The target was a MULE transposase domain-containing protein from Myrmicinae.

Target sequence: MRPKDIFDTVCRRNPIVAAKLSYRTIRSFFYREQLRHRPETPQTIDEFEMALRNYRPVESIYKGIALSDNGYRAIIFTSEALLDVLAASTEIYMDGTFLVVPRTPPFAQLYTIHIRYMDTGVAVLFVLCENRTMDLYSAIWQKIKKIG

Starting minibinder sequence: NLGDMLRKQINKAAESLKGQDISDQEKAKIVIILEEKMVRILVLTLLGIYGSKDASKEAAKVLDEFFDIVLEVLSN

The predicted pose of the binder on its target:
């Protein structure tokens, strides 16, 4: 029996131990990402978008840009798993999460889209929006339909 | 990826809640709080990656809060 097999057995029997090990793993990963290359702070949304495109750790959740008819943008973040939950849902609603004090570039709002999944709401879409207009919301939805 | 790791932690907490003697409303509130903290962690981490030191610090703080809840749920 290998030491890894013993560890796996202990973790299955001790969910608190497993969670603490998971926290240590995530925290270590998070610290490495914080210390990784830190580019100059972008001055425009275009510069921020370019930095997002070339950053591989977020490539799987960076789903692109929705553009309204009057030129405002929203940056869409989600995962394949959350898109699957969204596609299976019969009821959705939008929820806004206010940003911590923004740096450059100036985003108006972090926005989330939730679905009713089982007996709970699940956050399935994460969107950084330039404004809060119906035109931009329509553009976000159309973009999601093309992704999904 | 970090989103999948955080989602897995929410799923583990939700499974643990099934066996606890608390109302369905309280179970739903706990899941909602965890999802909201996950959303915040992901976006703050991305902002931090592209230069915001304030966002990086806040992401670490919210991660600690997220896991405080997960560990409390698993302890009951």

All structures and outcomes described here were predicted by computation, and none was measured.

## Step 1: Positions 6 and 70

L6I + V70A left computed binding about the same as in the starting design, the current lead. In the binder's first helix, Ile6 only grazed target Ile26, as leucine had. In the third helix, Ala70 gave up valine's faint contact with target Ala19, and neither mutation was kept.

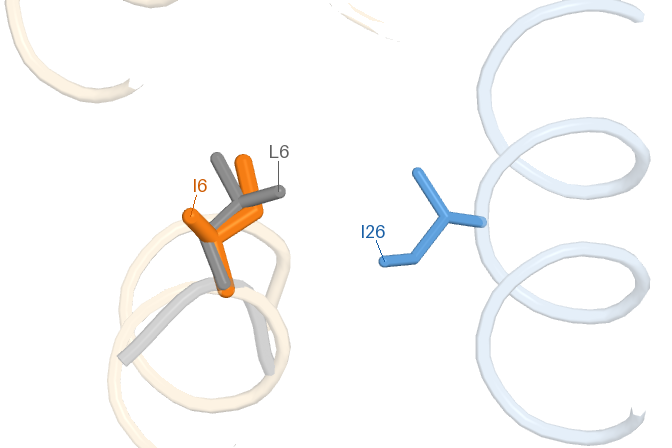
L6I is shown near target Ile26, with the old side chain gray, the new one orange and target residues blue. Here and below, any dashes link polar atoms that lie close in one sampled model; the text follows the consensus of the predictions, so the two can differ.

## Step 2: Positions 38 and 56

M38F + S56H was computed to be neutral and was set aside. Neither methionine nor phenylalanine at binder position 38, in the second helix, touched the target consistently. His56, in the third helix, merely brushed target Gln34, against which the smaller serine had rested.

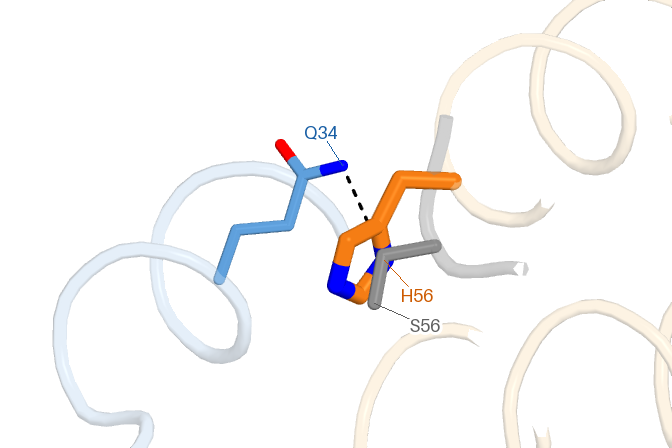
S56H is shown beside target Gln34.

## Step 3: Positions 35 and 39

With E35D + V39M, the modelled interaction held steady, so the current lead stayed. In the binder's second helix, Asp35 remained as marginal as glutamate. The longer Met39 retained valine's contact with target Phe126 and also reached Phe77 and Leu82, but this wider hydrophobic coverage brought no net gain.

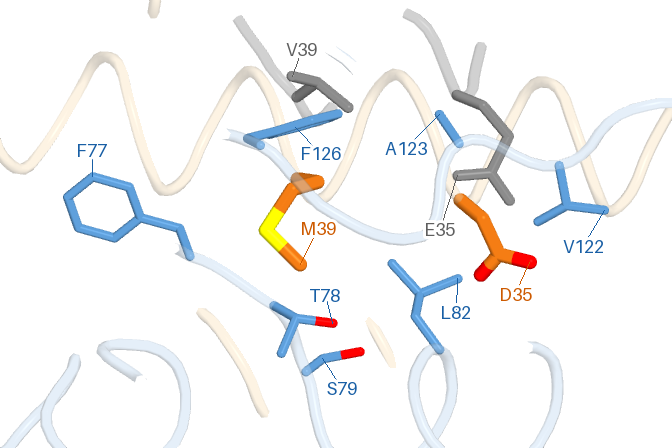
V39M and E35D are shown with target Phe77, Leu82, Val122, Phe126 and neighbors.

## Step 4: Positions 9 and 39

Q9Y + V39L made no real difference to computed binding and was dropped. Binder Tyr9, in the first helix, preserved glutamine's hydrogen bond to target Ser22, added one to the Ala18 backbone and lay against Ala19. Binder Leu39 reached target Leu82 and Val124 as well as Phe126. Position 39 thus appeared to accept several aliphatic shapes.

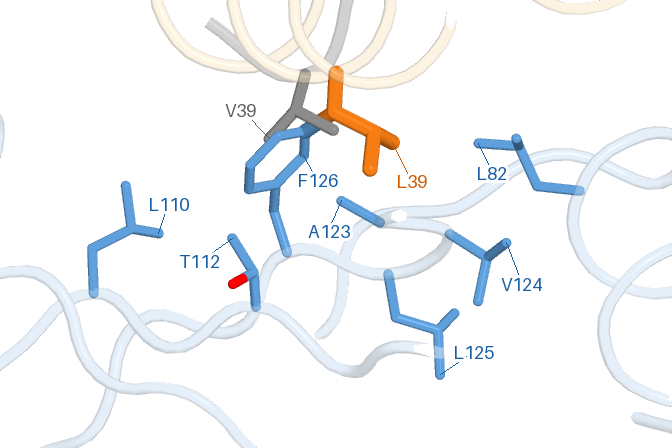
V39L is shown among target residues including Leu82, Val124 and Phe126.

## Step 5: Positions 50 and 54

Computed binding was essentially unchanged by Y50N + D54N, and neither mutation was retained. Binder Tyr50, in the second helix, had covered target Phe48 and Ala51 and hydrogen-bonded to the Ala51 backbone. Asn50 still touched Phe48 but bonded to the Thr104 backbone instead, perhaps an even exchange. Binder Asn54 lost aspartate's glancing contact with target Arg103.

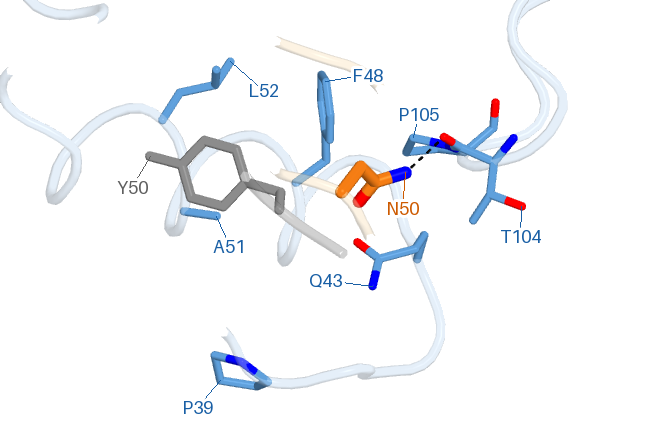
Y50N is shown with target Phe48, Ala51, Thr104 and nearby residues.

## Step 6: Positions 38 and 46

M38F + L46F was computed to be neutral, leaving the current lead in place. Binder Phe38 again found no lasting partner. Further along the second helix, Phe46 extended leucine's contact with target Val58 to Phe48 and Leu52. This hydrophobic patch apparently had room for a ring without requiring one.

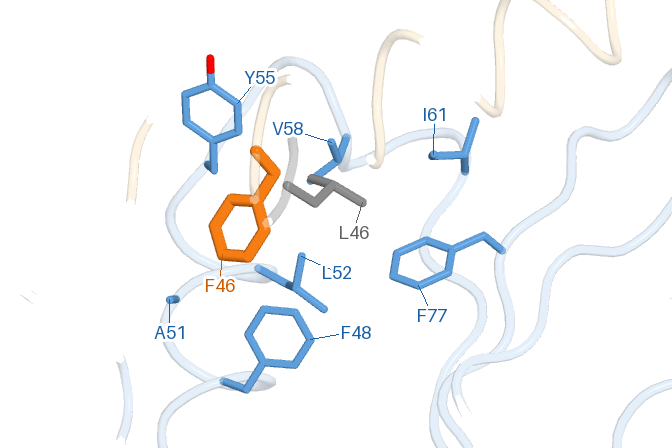
L46F is shown with target residues including Phe48, Leu52 and Val58.

## Step 7: Positions 57 and 60

The modelled interaction was about as strong with K57N + A60L, which was not adopted. In the binder's third helix, Asn57 lost lysine's light touch on target Gln34. Leu60 met target Phe30, as alanine had, and added Arg27, while binder Leu71 slipped off target Ala19.

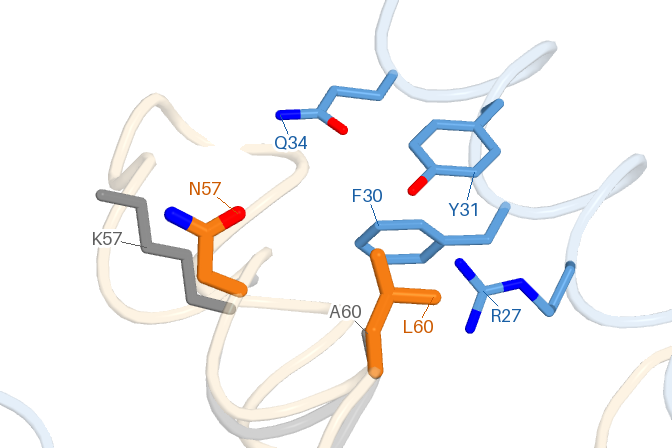
A60L and K57N are shown with target Arg27, Phe30, Tyr31 and Gln34.

## Step 8: Positions 52 and 71

S52R + L71M left computed binding level and was set aside. In a binder loop, Ser52 had skimmed target Arg103, whereas Arg52 made no persistent contact. Near the end of the third helix, Met71 lay against target Ala19 and Lys20 just as leucine had, consistent with their similar size and nonpolar character.

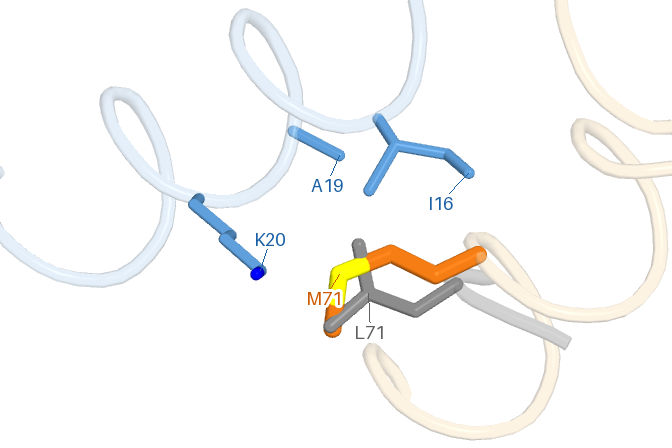
L71M is shown beside target Ile16, Ala19 and Lys20.

## Step 9: Positions 7 and 60

R7N + A60V also had little computed effect, so the starting design remained the current lead. Binder Asn7, in the first helix, just reached target Ser79, where arginine had had no regular partner. Binder Val60 preserved the contact with target Phe30, although binder Leu71 again left target Ala19.

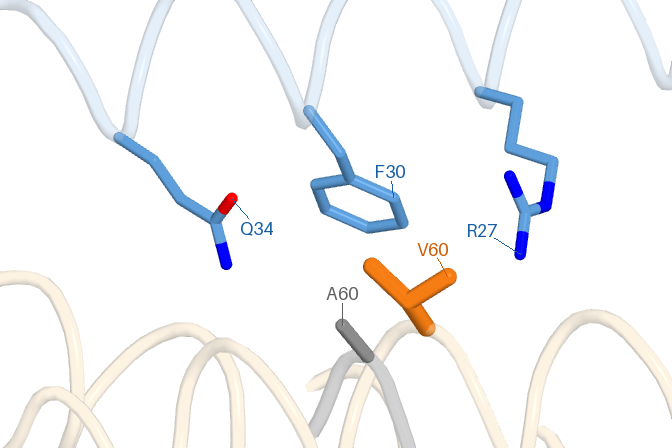
A60V is shown with target Arg27, Phe30 and Gln34.

## Step 10: Positions 42 and 64

L42F + D64Y was computed to be unfavorable and was rejected. Binder Asp64, in the third helix, had formed a hydrogen bond to target Tyr23 and a salt bridge with Arg27, while binder Leu42 had no stable contact. The variant could not be placed reliably on the target. Removing the carboxylate was a plausible cause, but the added bulk at position 42 could also have contributed.

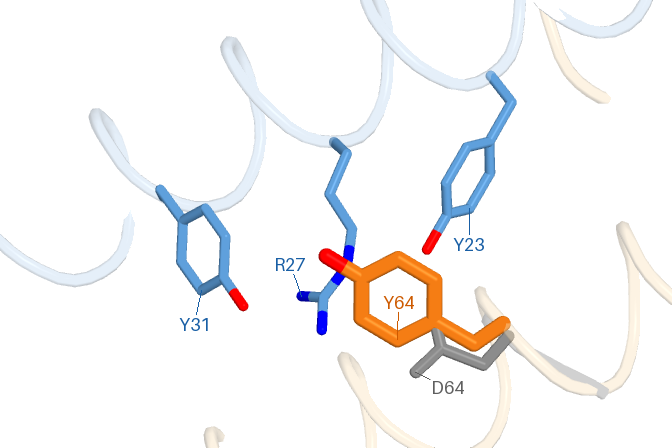
D64Y is laid onto the earlier design's pose beside target Tyr23, Arg27 and Tyr31.

## Step 11: Positions 28 and 56

With A28L + S56N, computed binding went up, and this variant became the current lead. Binder Ser56 had simply rested against target Gln34. Asn56, whose amide can both donate and accept hydrogen bonds, bonded to Gln34 and the Phe30 backbone and also touched Glu33.

In the binder's second helix, Leu28 lost alanine's contact with target Thr120 and gained no steady replacement. The contacts therefore pointed toward Asn56, but the paired mutations could not be credited separately.

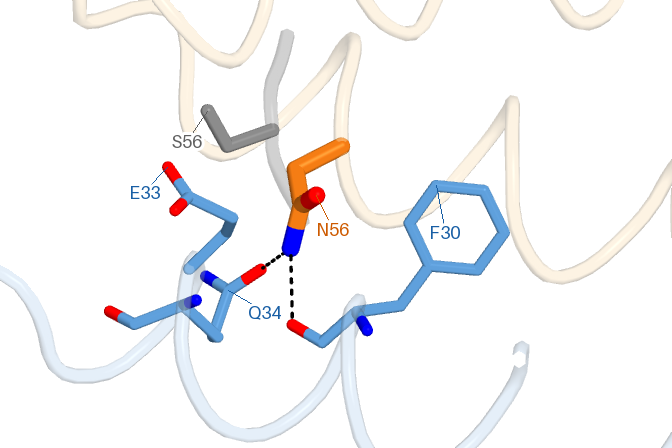
S56N is shown with target Phe30, Glu33 and Gln34.

## Step 12: Positions 3 and 56

The modelled interaction got weaker with G3A + N56S, and the current lead stayed. Binder Ser56 only grazed target Gln34, without asparagine's hydrogen bonds, and binder Thr45, Ala59 and Ala60 all came away from target Phe30. In the first helix, Ala3 brushed target Pro57, Ser60 and Ile61, where glycine had made no steady contact. Either mutation might have loosened the fit around Phe30.

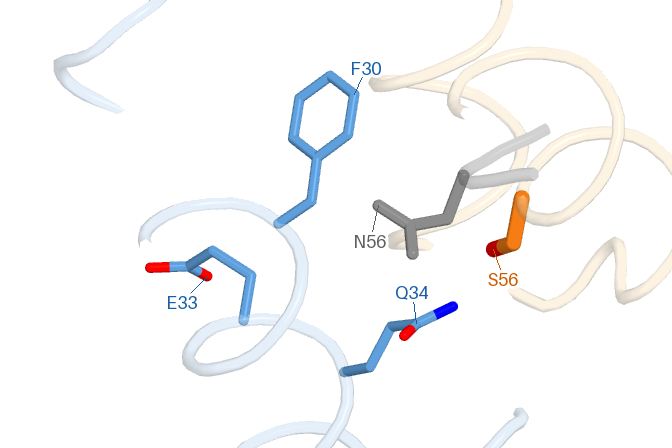
N56S is shown beside target Phe30, Glu33 and Gln34.

## Step 13: Positions 9 and 56

Q9E + N56S was computed to be strongly favorable and became the current lead, with Leu28 carried forward. Binder Gln9 had lain against target Ala19, whereas Glu9 hydrogen-bonded to Ser22 and touched Ile26. Binder Ser56 gave up the contacts with target Phe30 and Glu33 but still bonded to Gln34.

The pose also shifted. Binder Asn1 met target Pro57, and binder Leu2 and Met5 settled against target Phe29, releasing Ile26 and Thr25, respectively. Binder Leu63 left target Tyr23.

Since N56S had also appeared in the weaker variant of step 12, Glu9 was the likelier driver. Its bond to Ser22 could hardly be the whole explanation, because glutamine and tyrosine had made that bond earlier. The reseating of the first helix may have mattered more.

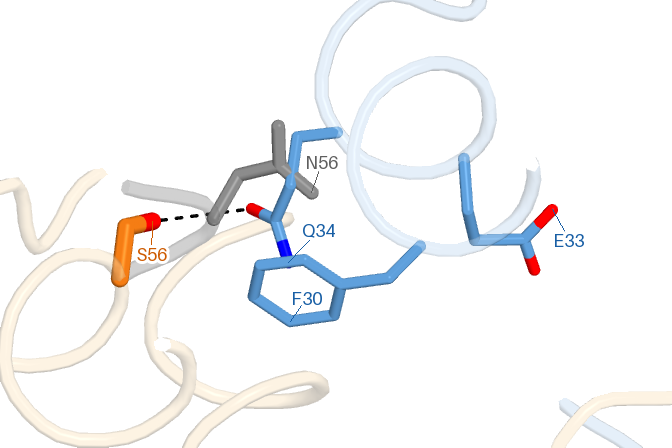
N56S is shown with target Phe30, Glu33 and Gln34.

## Step 14: Positions 29 and 64

Computed binding went down sharply with K29N + D64N, which was discarded. Binder Lys29, in the second helix, had stretched along target Tyr117, Met118 and Thr120, hydrogen-bonding to Thr120 and the Met118 backbone. Binder Asp64 had bonded to target Tyr23. No trustworthy pose emerged for the variant, so the shorter side chain at 29, the lost charge at 64, or both could have been responsible.

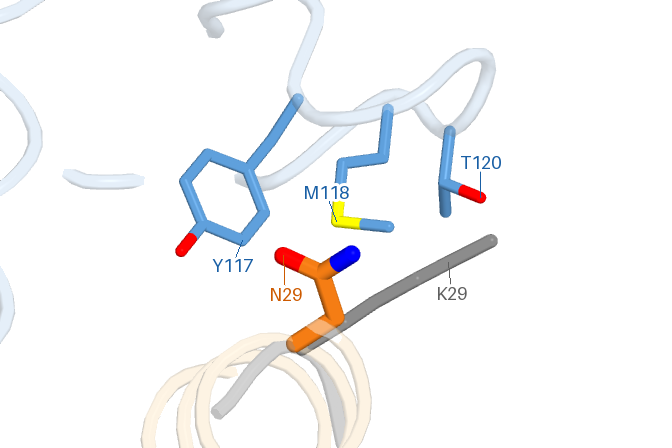
K29N is laid onto the earlier design's pose near target Tyr117, Met118 and Thr120.

## Step 15: Positions 28 and 29

L28T + K29L was computed to be neutral and was not kept. Binder Thr28 sat more firmly against target Tyr117 than leucine had. Binder Leu29 still covered target Tyr117, Met118 and Thr120 but lacked lysine's hydrogen bonds. Nonpolar contact therefore seemed sufficient here, although Thr28 and new contacts from binder Ile32 and Val39 may have compensated.

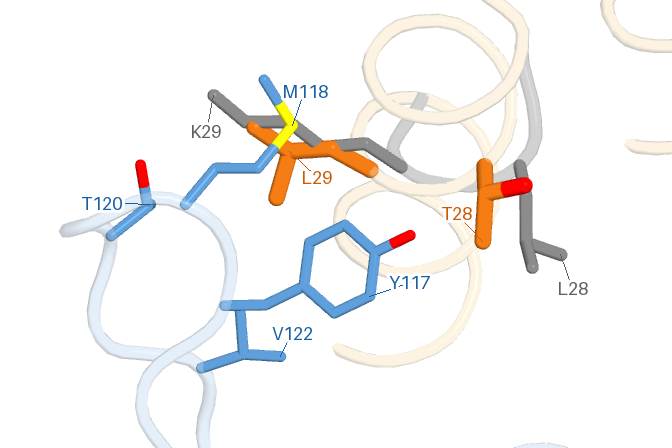
K29L and L28T are shown with target Tyr117, Met118, Thr120 and Val122.

## Step 16: Positions 36 and 55

The modelled interaction got much weaker with E36R + A55L, and the pair was rejected. Binder Glu36, in the second helix, had lain against target Val122 and Ala123, and binder Ala55, in the third, against target Val100. The variant took a different pose, with Arg36 lacking a steady partner and Leu55 meeting target Ile6. Charge reversal or crowding near Val100 might have displaced it.

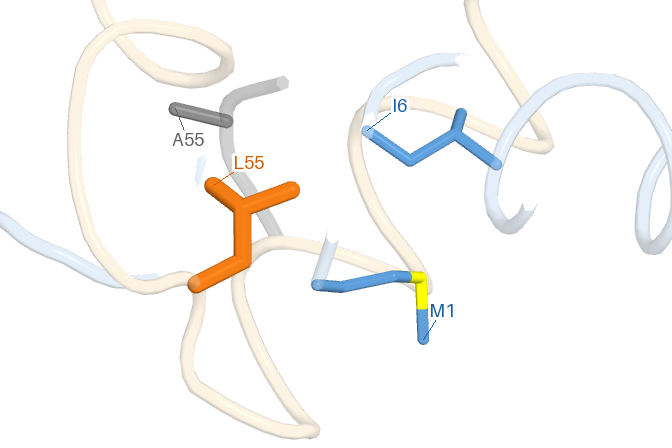
A55L is shown with target Met1 and Ile6, with the old binder laid onto the new pose.

## Step 17: Positions 25 and 42

Q25K + L42I was computed to be strongly unfavorable and was dropped. In the binder's second helix, Lys25 lost glutamine's contact with target Met118, and Ile42 kept target Ile61 but lost Pro57. As the pose shifted, binder Met5 moved from target Phe29 back to Thr25, and binder Lys29 lost target Tyr117 and its bond to the Met118 backbone. The new charge or the altered branching may have partly undone the seating reached in step 13.

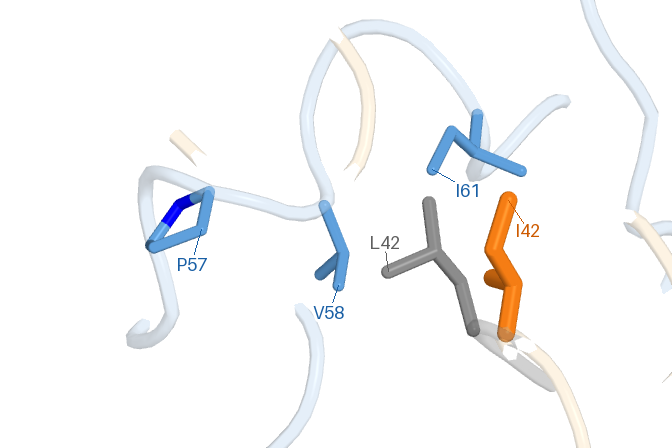
L42I is shown beside target Pro57, Val58 and Ile61.

## What the predictions favored

The best design came from step 13. It differed from the start only by Q9E + A28L, had a confidently modelled interface and was predicted to bind far better.

Final sequence: NLGDMLRKEINKAAESLKGQDISDQEKLKIVIILEEKMVRILVLTLLGIYGSKDASKEAAKVLDEFFDIVLEVLSN

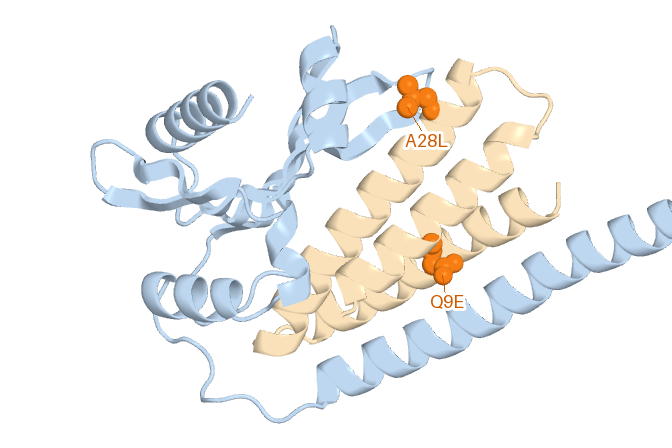
The final complex is shown with the target pale blue, the binder pale orange and the side chains that differ from the start as orange spheres.

The predictions favored a broad hydrophobic interface. Binder Leu2 and Met5 covered target Phe29, while Thr45, Ala59, Ala60 and Leu63 gathered around target Phe30. Binder Val39, Leu42 and Leu46 met the patch containing target Pro57, Val58, Ile61 and Phe77, and binder Phe67 and Leu71 lay along the target from Ala19 to Ile26. In earlier designs, larger nonpolar residues at 39, 46 and 60 were tolerated without computed benefit.

Among polar contacts, the predictions favored binder Glu9 at target Ser22, binder Asp64 at target Tyr23, and a small hydrogen-bonding residue at 56 facing target Gln34. Position 29 appeared to need enough hydrocarbon, from lysine or leucine, to cover target Tyr117, Met118 and Thr120.

The mutations to avoid were replacements of Asp64 or Leu42, asparagine at 29, and the combination E36R + A55L, with G3A and Q25K also suspect. Each was tried only in a pair, so its individual cost to predicted binding remained uncertain.